The target is an RNase H type-1 domain-containing protein from the Patescibacteria group, and the binder is an antibody Fv made of one heavy and one light variable domain. RNase H enzymes cut the RNA strand of RNA–DNA hybrids.

Target: MKKIIIYTDGGSRNNPGIAGAGVFISDEKGNELKKAKKFLGIQTNNWAEYEALIIGLEKAKGLLGSEIGNTEVEVRMDSQLIVRQINGEYRVKEPSLFQQFVKVNNLKVNFPHIQFVHIPRAENKEADRLANEAMDAK

Starting design, heavy then light: VH: EVQLVESGGGLVQPGGSLRLSCAASGFTVSDYPIHWVRQAPGKGLEWVASIRTIGNVTSYADSVKGRFTISADTSKNTAYLQMNSLRAEDTAVYYCARDRGSIFSYSPLYLAYWGQGTLVTVSS VL: DIQMTQSPSSLSASVGDRVTITCRASQSYSNNLAWYQQKPGKAPKLLIYSVDLLASGVPSRFSGSRSGTDFTLTISSLQPEDFATYYCQQYYFNHVTFGQGTKVEIK

Residues are numbered sequentially along each chain. The structures are computed models, and the effects of the mutations are likewise calculated from the modelled interface, not measured at the bench.

The site on the target combines a strand surface with a neighbouring helical edge. The strands contribute Lys3, Glu72, Val73, Glu74 and the run from His113 to Val117; the helices contribute Arg84, Asn87 and Lys108, among others, and Glu89 sits in a loop just beyond Asn87. It is a mixed surface, with greasy patches between charged groups. In the starting model, light Phe93 in CDR-L3 lies across the strands, touching residues from Lys3 to Gln115. Light Asp52 in CDR-L2 forms a salt bridge with target Arg84, next to light Ser50, which hydrogen-bonds to Arg84 and Glu89. The heavy chain reaches Asn87 and Lys108 through its CDR-H3 loop.

The first round makes two mutations in CDR-H3, S105A and S107T. Heavy Ser105 has only slight contact with the target, around Ile86 to Gly88, Asn105 and Lys108, while the side chain of heavy Ser107 hydrogen-bonds to the backbone of Asn87. Here is how the S105A/S107T variant fares: it is predicted to bind the target better, and it becomes the working design. Ala105 now makes a backbone hydrogen bond to Lys108, and Thr107 rests against Asn87 instead of hydrogen-bonding to it. Threonine's additional methyl group may help that contact, but the two mutations arrive together and their shares cannot be separated.

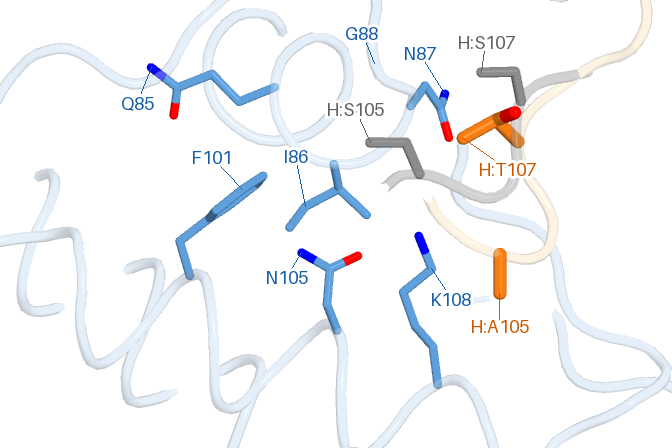
Heavy-chain S107T and S105A beside target residues Asn87, Gly88 and Lys108, with the old side chains in gray, the new ones in orange and the target in blue. In every panel, a dashed line is a polar contact in that particular model; some don't hold up in repeat predictions, and the text doesn't count them.

The second round tests heavy Y106F. Tyr106, also in CDR-H3, lies against target Lys108, Pro112 and Ile114. With Y106F applied, binding to the target is presumably maintained, and the working design stays as it is. Phe106 keeps all three contacts and adds Val109. The ring appears to do most of the work here, with the tyrosine hydroxyl contributing little.

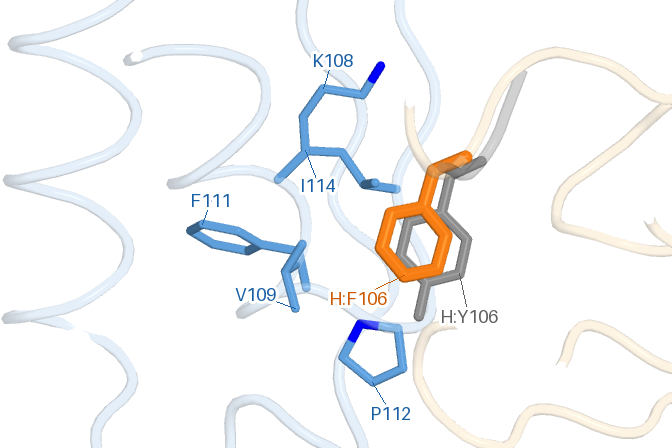
Heavy-chain Y106F beside target residues Lys108, Val109, Pro112 and Ile114.

The third round turns to the light chain with S50D. Ser50 is busy for its size: its backbone hydrogen-bonds to Arg84, its side chain hydrogen-bonds to Arg84 and Glu89, and it also packs against Glu89. The S50D variant's predicted affinity probably sinks far below that of the working design, which is kept. The model does not place Asp50 reliably, so its new contacts cannot be read. A plausible cause is charge, since aspartate brings a second negative group close to Glu89.

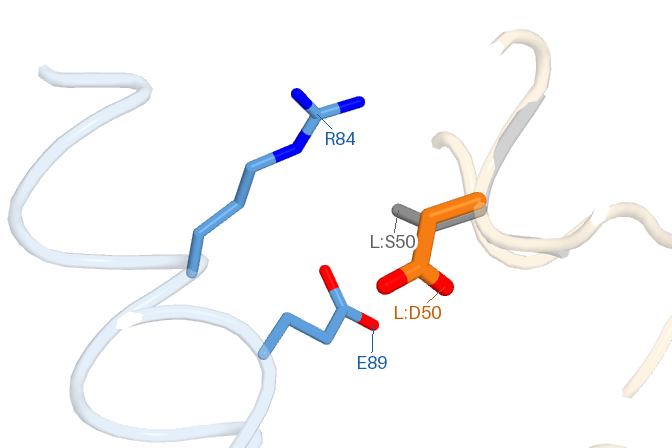
Light-chain S50D, laid onto the earlier design's pose, beside target residues Arg84 and Glu89.

Round four returns to CDR-H3 with T107S and Y110T. Thr107 packs on Asn87, and Tyr110 lightly grazes Glu89. As for the T107S/Y110T variant, it is predicted to bind the target worse, and the working design is unchanged. Ser107 keeps only a faint contact with Asn87, and Thr110 has no steady contact at all. Light Tyr92 gains a hydrogen bond and packing at Glu74, but light Phe93 loses its packing on Lys3 and light Asn94 its hydrogen bond to the backbone of Pro112. Both new side chains are smaller than the old, which may explain the loss, though the pair does not show which one matters more.

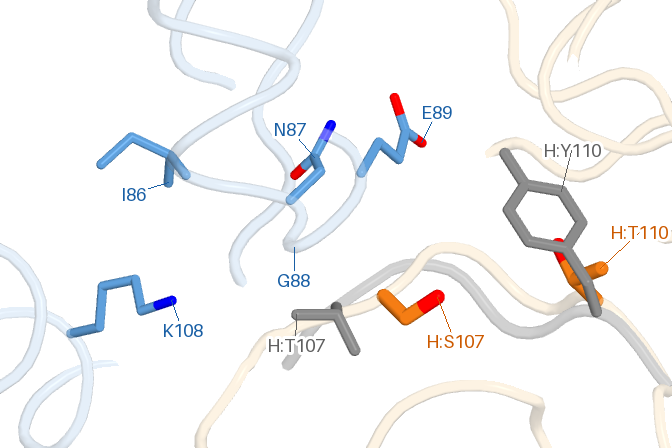
Heavy-chain T107S and Y110T beside target residues Asn87, Glu89 and Lys108.

Round five pairs heavy S102G with light S50T. Heavy Ser102 makes slight contact with Gly88; light Ser50 has the Arg84 and Glu89 contacts already described. With S102G and S50T applied, binding to the target is presumably much reduced, so neither is carried forward. No dependable pose emerges for either new residue. Threonine keeps a hydroxyl but is bulkier than serine, and a tight fit at position 50 could be the problem; the heavy-chain change may also share the blame.

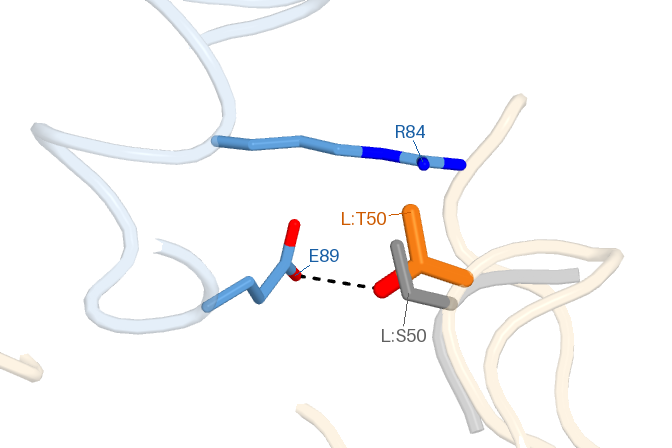
Light-chain S50T beside target residues Arg84 and Glu89.

Round six replaces light Phe93 with serine, F93S. This phenylalanine packs on Lys3, Glu72, Val73, Glu74, His113, Ile114 and Gln115, and its backbone hydrogen-bonds to Gln115. The F93S variant's predicted affinity probably falls far below that of the working design, which stays in place. The position of Ser93 is too uncertain to interpret. Serine is small and polar, so it cannot replace the broad nonpolar surface of the ring, a likely reason for the drop.

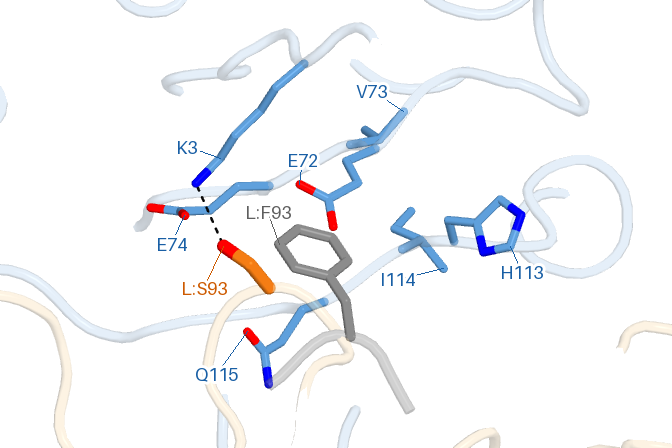
Light-chain F93S beside target residues from Lys3 and Glu72 to Gln115.

Round seven combines heavy R100K with light F93N. The side chain of heavy Arg100 hydrogen-bonds to the backbone of Gly88, and Phe93 covers the strands as before. The R100K/F93N variant can be summed up briefly: it is predicted to bind the target far worse, and the working design remains. Neither replacement is modelled with confidence. Asparagine, like serine, is polar and lacks a ring, which probably hurts, but what R100K adds is unresolved.

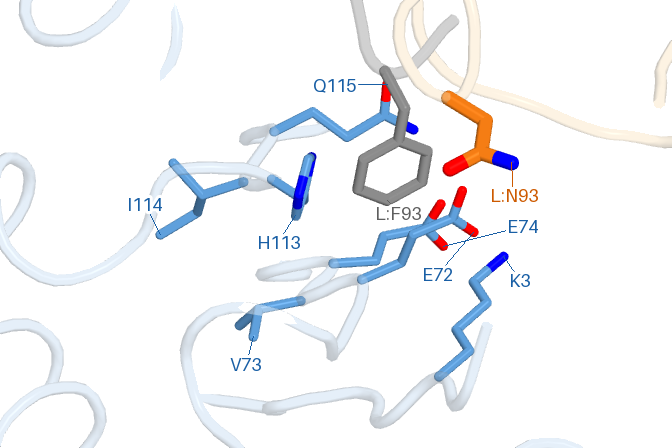
Light-chain F93N, laid onto the earlier design's pose, beside target residues including Glu72, Val73, Ile114 and Gln115.

Round eight makes one change in CDR-H3, P108V. Heavy Pro108 packs on Asn87. With P108V applied, binding to the target is presumably enhanced, and the variant becomes the new working design. Val108 still packs on Asn87, so the differences lie elsewhere. The heavy Arg52 side chain now hydrogen-bonds to the backbone of Pro112, the backbone of heavy Phe104 hydrogen-bonds to Lys108, and light Tyr49 packs on Glu89. In exchange, heavy Thr107 gives up its packing on Asn87 and light Asn94 its hydrogen bond to Pro112. Proline restricts the backbone more than valine does, so a freer loop may let the neighbours settle better.

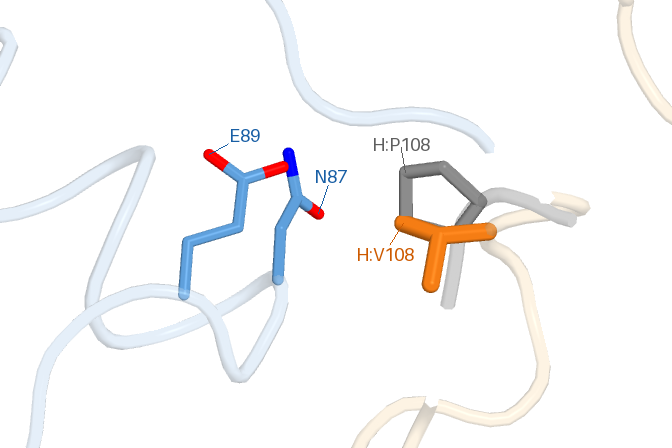
Heavy-chain P108V beside target residues Asn87 and Glu89.

Round nine joins heavy V108I to light L53V. Val108 packs on Asn87, and light Leu53 packs on Arg84 and Glu89. The V108I/L53V variant's predicted affinity probably drops far below that of the working design, and both mutations are set aside. Neither new side chain has a reliable placement. One adds bulk and the other removes it, and this pair alone cannot say which does the damage.

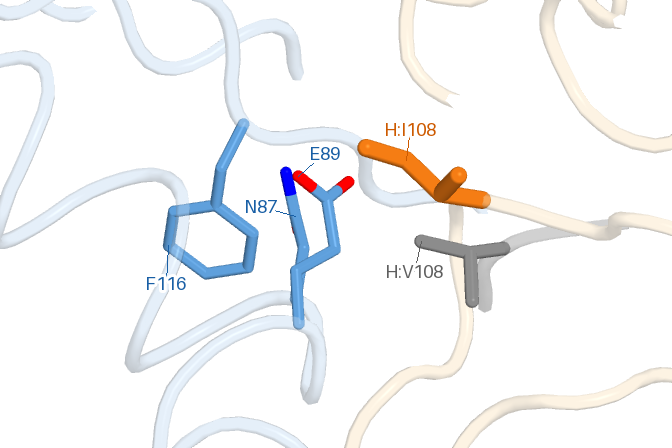
Heavy-chain V108I beside target residues Asn87, Glu89 and Phe116.

Round ten tries light F93T, with Phe93 still spread over the strands from Lys3 to Gln115. The outlook for the F93T variant is this: it is predicted to bind the target far worse, and the working design holds. Thr93 has no pose worth interpreting. Its methyl group offers some nonpolar surface, but probably far too little to stand in for an aromatic ring.

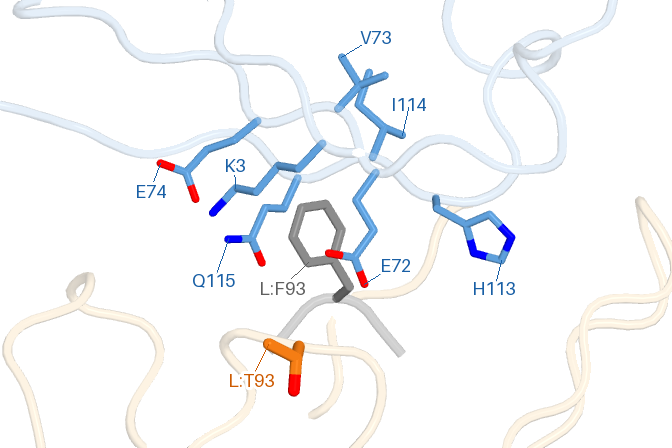
Light-chain F93T, laid onto the earlier design's pose, beside target residues including Glu72, Val73, Ile114 and Gln115.

Round eleven tests light S50F. Ser50 still hydrogen-bonds to Arg84 through its backbone and to Glu89 through its side chain, and packs on Glu89. With S50F applied, binding to the target is presumably greatly reduced, and serine is retained. The model is unsure where Phe50 goes. Phenylalanine is much larger than serine and its side chain cannot hydrogen-bond as the hydroxyl does, so either difference could be responsible.

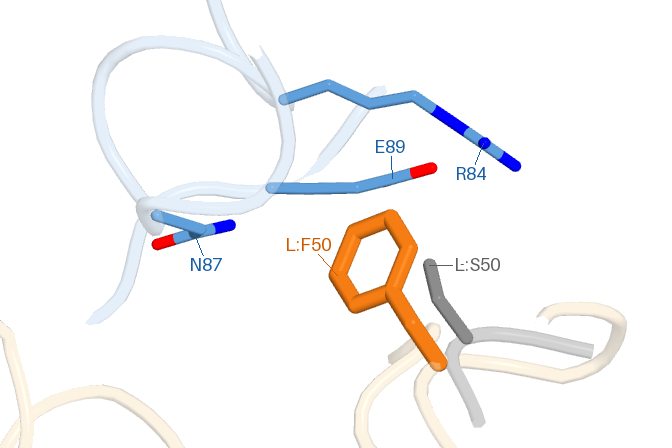
Light-chain S50F beside target residues Arg84, Asn87 and Glu89.

Round twelve makes two light-chain mutations, L53G and F93N. Leu53 packs on Arg84 and Glu89; Phe93 retains its wide strand contact. The L53G/F93N variant's predicted affinity probably lies far below that of the working design, which is not replaced. Both positions are poorly defined in the model. The two mutations strip away nonpolar side-chain surface, a reasonable explanation for the loss, though it cannot be divided between them.

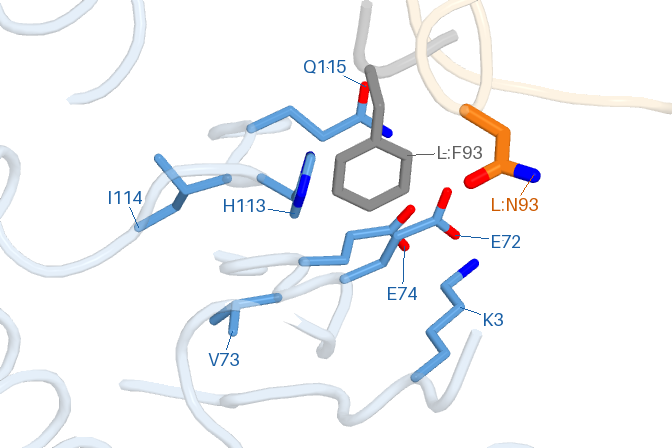
Light-chain F93N, laid onto the earlier design's pose, beside target residues including Lys3, Glu74, His113 and Gln115.

Round thirteen pairs heavy I54V with light F93H. Heavy Ile54, in CDR-H2, only skims Val109, while Phe93 makes its usual contacts. The I54V/F93H variant comes out clearly: it is predicted to bind the target far worse, and the working design stands. His93 packs on Glu72, hydrogen-bonds to Glu74 and keeps the backbone hydrogen bond to Gln115, but its other packing is gone. Val54 has no steady contact, and heavy Val57 no longer packs on Pro112. Histidine is aromatic yet polar, and a new hydrogen bond apparently does not make up for the lost nonpolar contact.

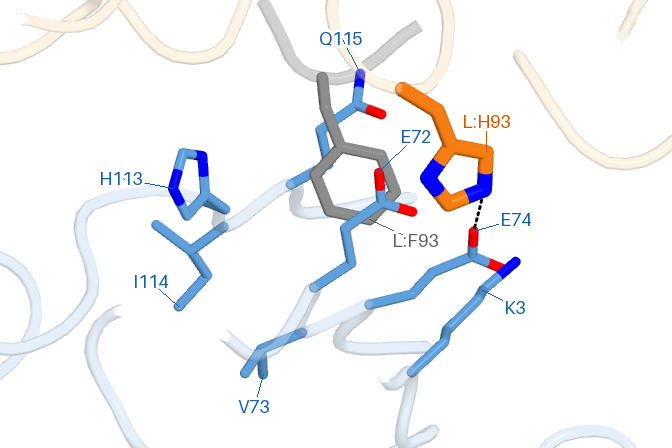
Light-chain F93H beside target residues Glu72, Glu74, Ile114 and Gln115.

Round fourteen changes heavy Ile54 alone, to alanine: I54A. The old side chain has just that marginal contact with Val109. With I54A applied, binding to the target is presumably unchanged, and the working design keeps isoleucine. Ala54 does not touch the target steadily, and light Asn94 loses a hydrogen bond to His113. So little contact is at stake at position 54 that trimming it probably costs little.

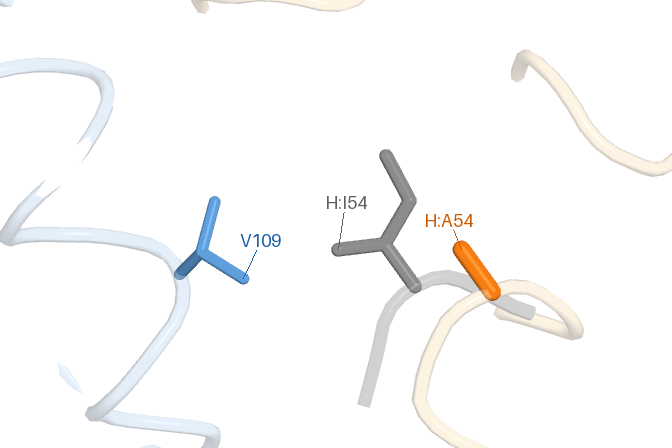
Heavy-chain I54A beside target residue Val109.

Round fifteen tests heavy V108I without a partner. Val108 packs on Asn87. The V108I variant's predicted affinity probably sinks far below that of the working design, so valine stays. Ile108 still packs on Asn87, and the one listed loss is the packing of heavy Val57 on Pro112. Those contacts hardly account for so large a drop; the additional carbon may simply fit poorly. V108I is evidently enough to cause a large loss by itself, which leaves the effect of L53V in round nine unknown.

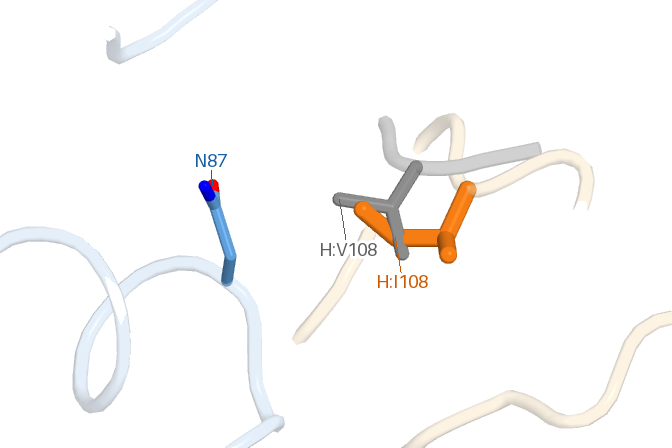
Heavy-chain V108I beside target residue Asn87.

Round sixteen repeats heavy Y106F, now in a working design that carries Val108 instead of Pro108. Tyr106 packs on Lys108. Here is the result for the Y106F variant in this setting: it is predicted to bind the target better, and it becomes the working design. Phe106 packs on Lys108, Val109 and Ile114. Losing the polar hydroxyl probably suits the nonpolar side of this patch. Why the gain appears here and not beside Pro108 is not clear from the contacts.

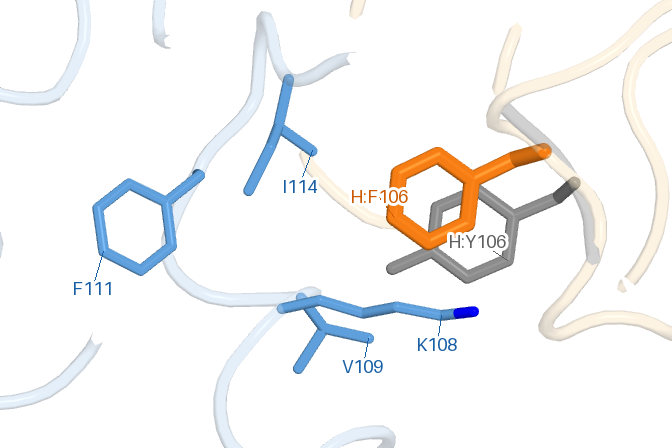
Heavy-chain Y106F beside target residues Lys108, Val109 and Ile114.

The best design overall is therefore this one, with S105A, Y106F, S107T and P108V, all in CDR-H3, and the light chain unchanged. It is predicted to bind far better than the starting design.

Final design, heavy then light: VH: EVQLVESGGGLVQPGGSLRLSCAASGFTVSDYPIHWVRQAPGKGLEWVASIRTIGNVTSYADSVKGRFTISADTSKNTAYLQMNSLRAEDTAVYYCARDRGSIFAFTVLYLAYWGQGTLVTVSS VL: DIQMTQSPSSLSASVGDRVTITCRASQSYSNNLAWYQQKPGKAPKLLIYSVDLLASGVPSRFSGSRSGTDFTLTISSLQPEDFATYYCQQYYFNHVTFGQGTKVEIK

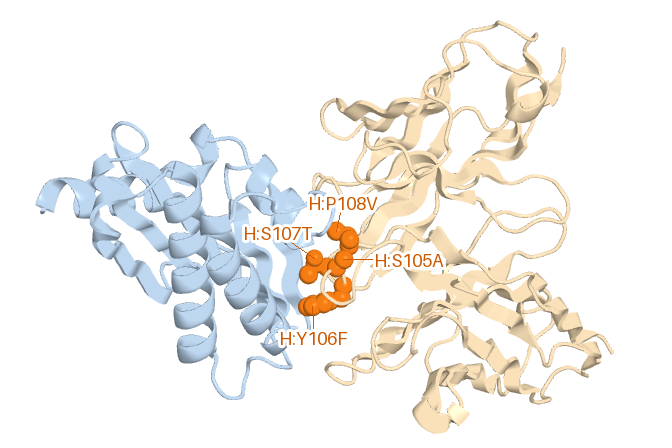
The whole final complex, with the target in pale blue, the binder in pale orange and the side chains that differ from the start as orange spheres.

What this target wants, as far as the predictions go, is a nonpolar aromatic anchor on its strands and a closely fitted set of contacts along Arg84, Asn87, Glu89 and Lys108. Light position 93 favors phenylalanine: serine and threonine each fare far worse alone, as do the pairs containing asparagine or histidine. Light position 50 favors a small, neutral, hydrogen-bonding serine; negative charge and large bulk are to be avoided, and threonine is doubtful, having been tried only alongside another change. Light Asp52 complements the positive charge of Arg84, though it is never varied here. Light Leu53 adds nonpolar packing, but its own importance is not isolated.

On the heavy chain, position 108 favors valine over both proline and the slightly larger isoleucine. Position 106 wants an aromatic ring, with phenylalanine preferred once valine is at 108. Threonine at 107 and tyrosine at 110 look worth keeping, since the pair of smaller replacements does worse, and position 54 tolerates trimming to alanine. The predictions favor preserving the aromatic anchor and the snug contacts around it, and making small changes in CDR-H3 one at a time.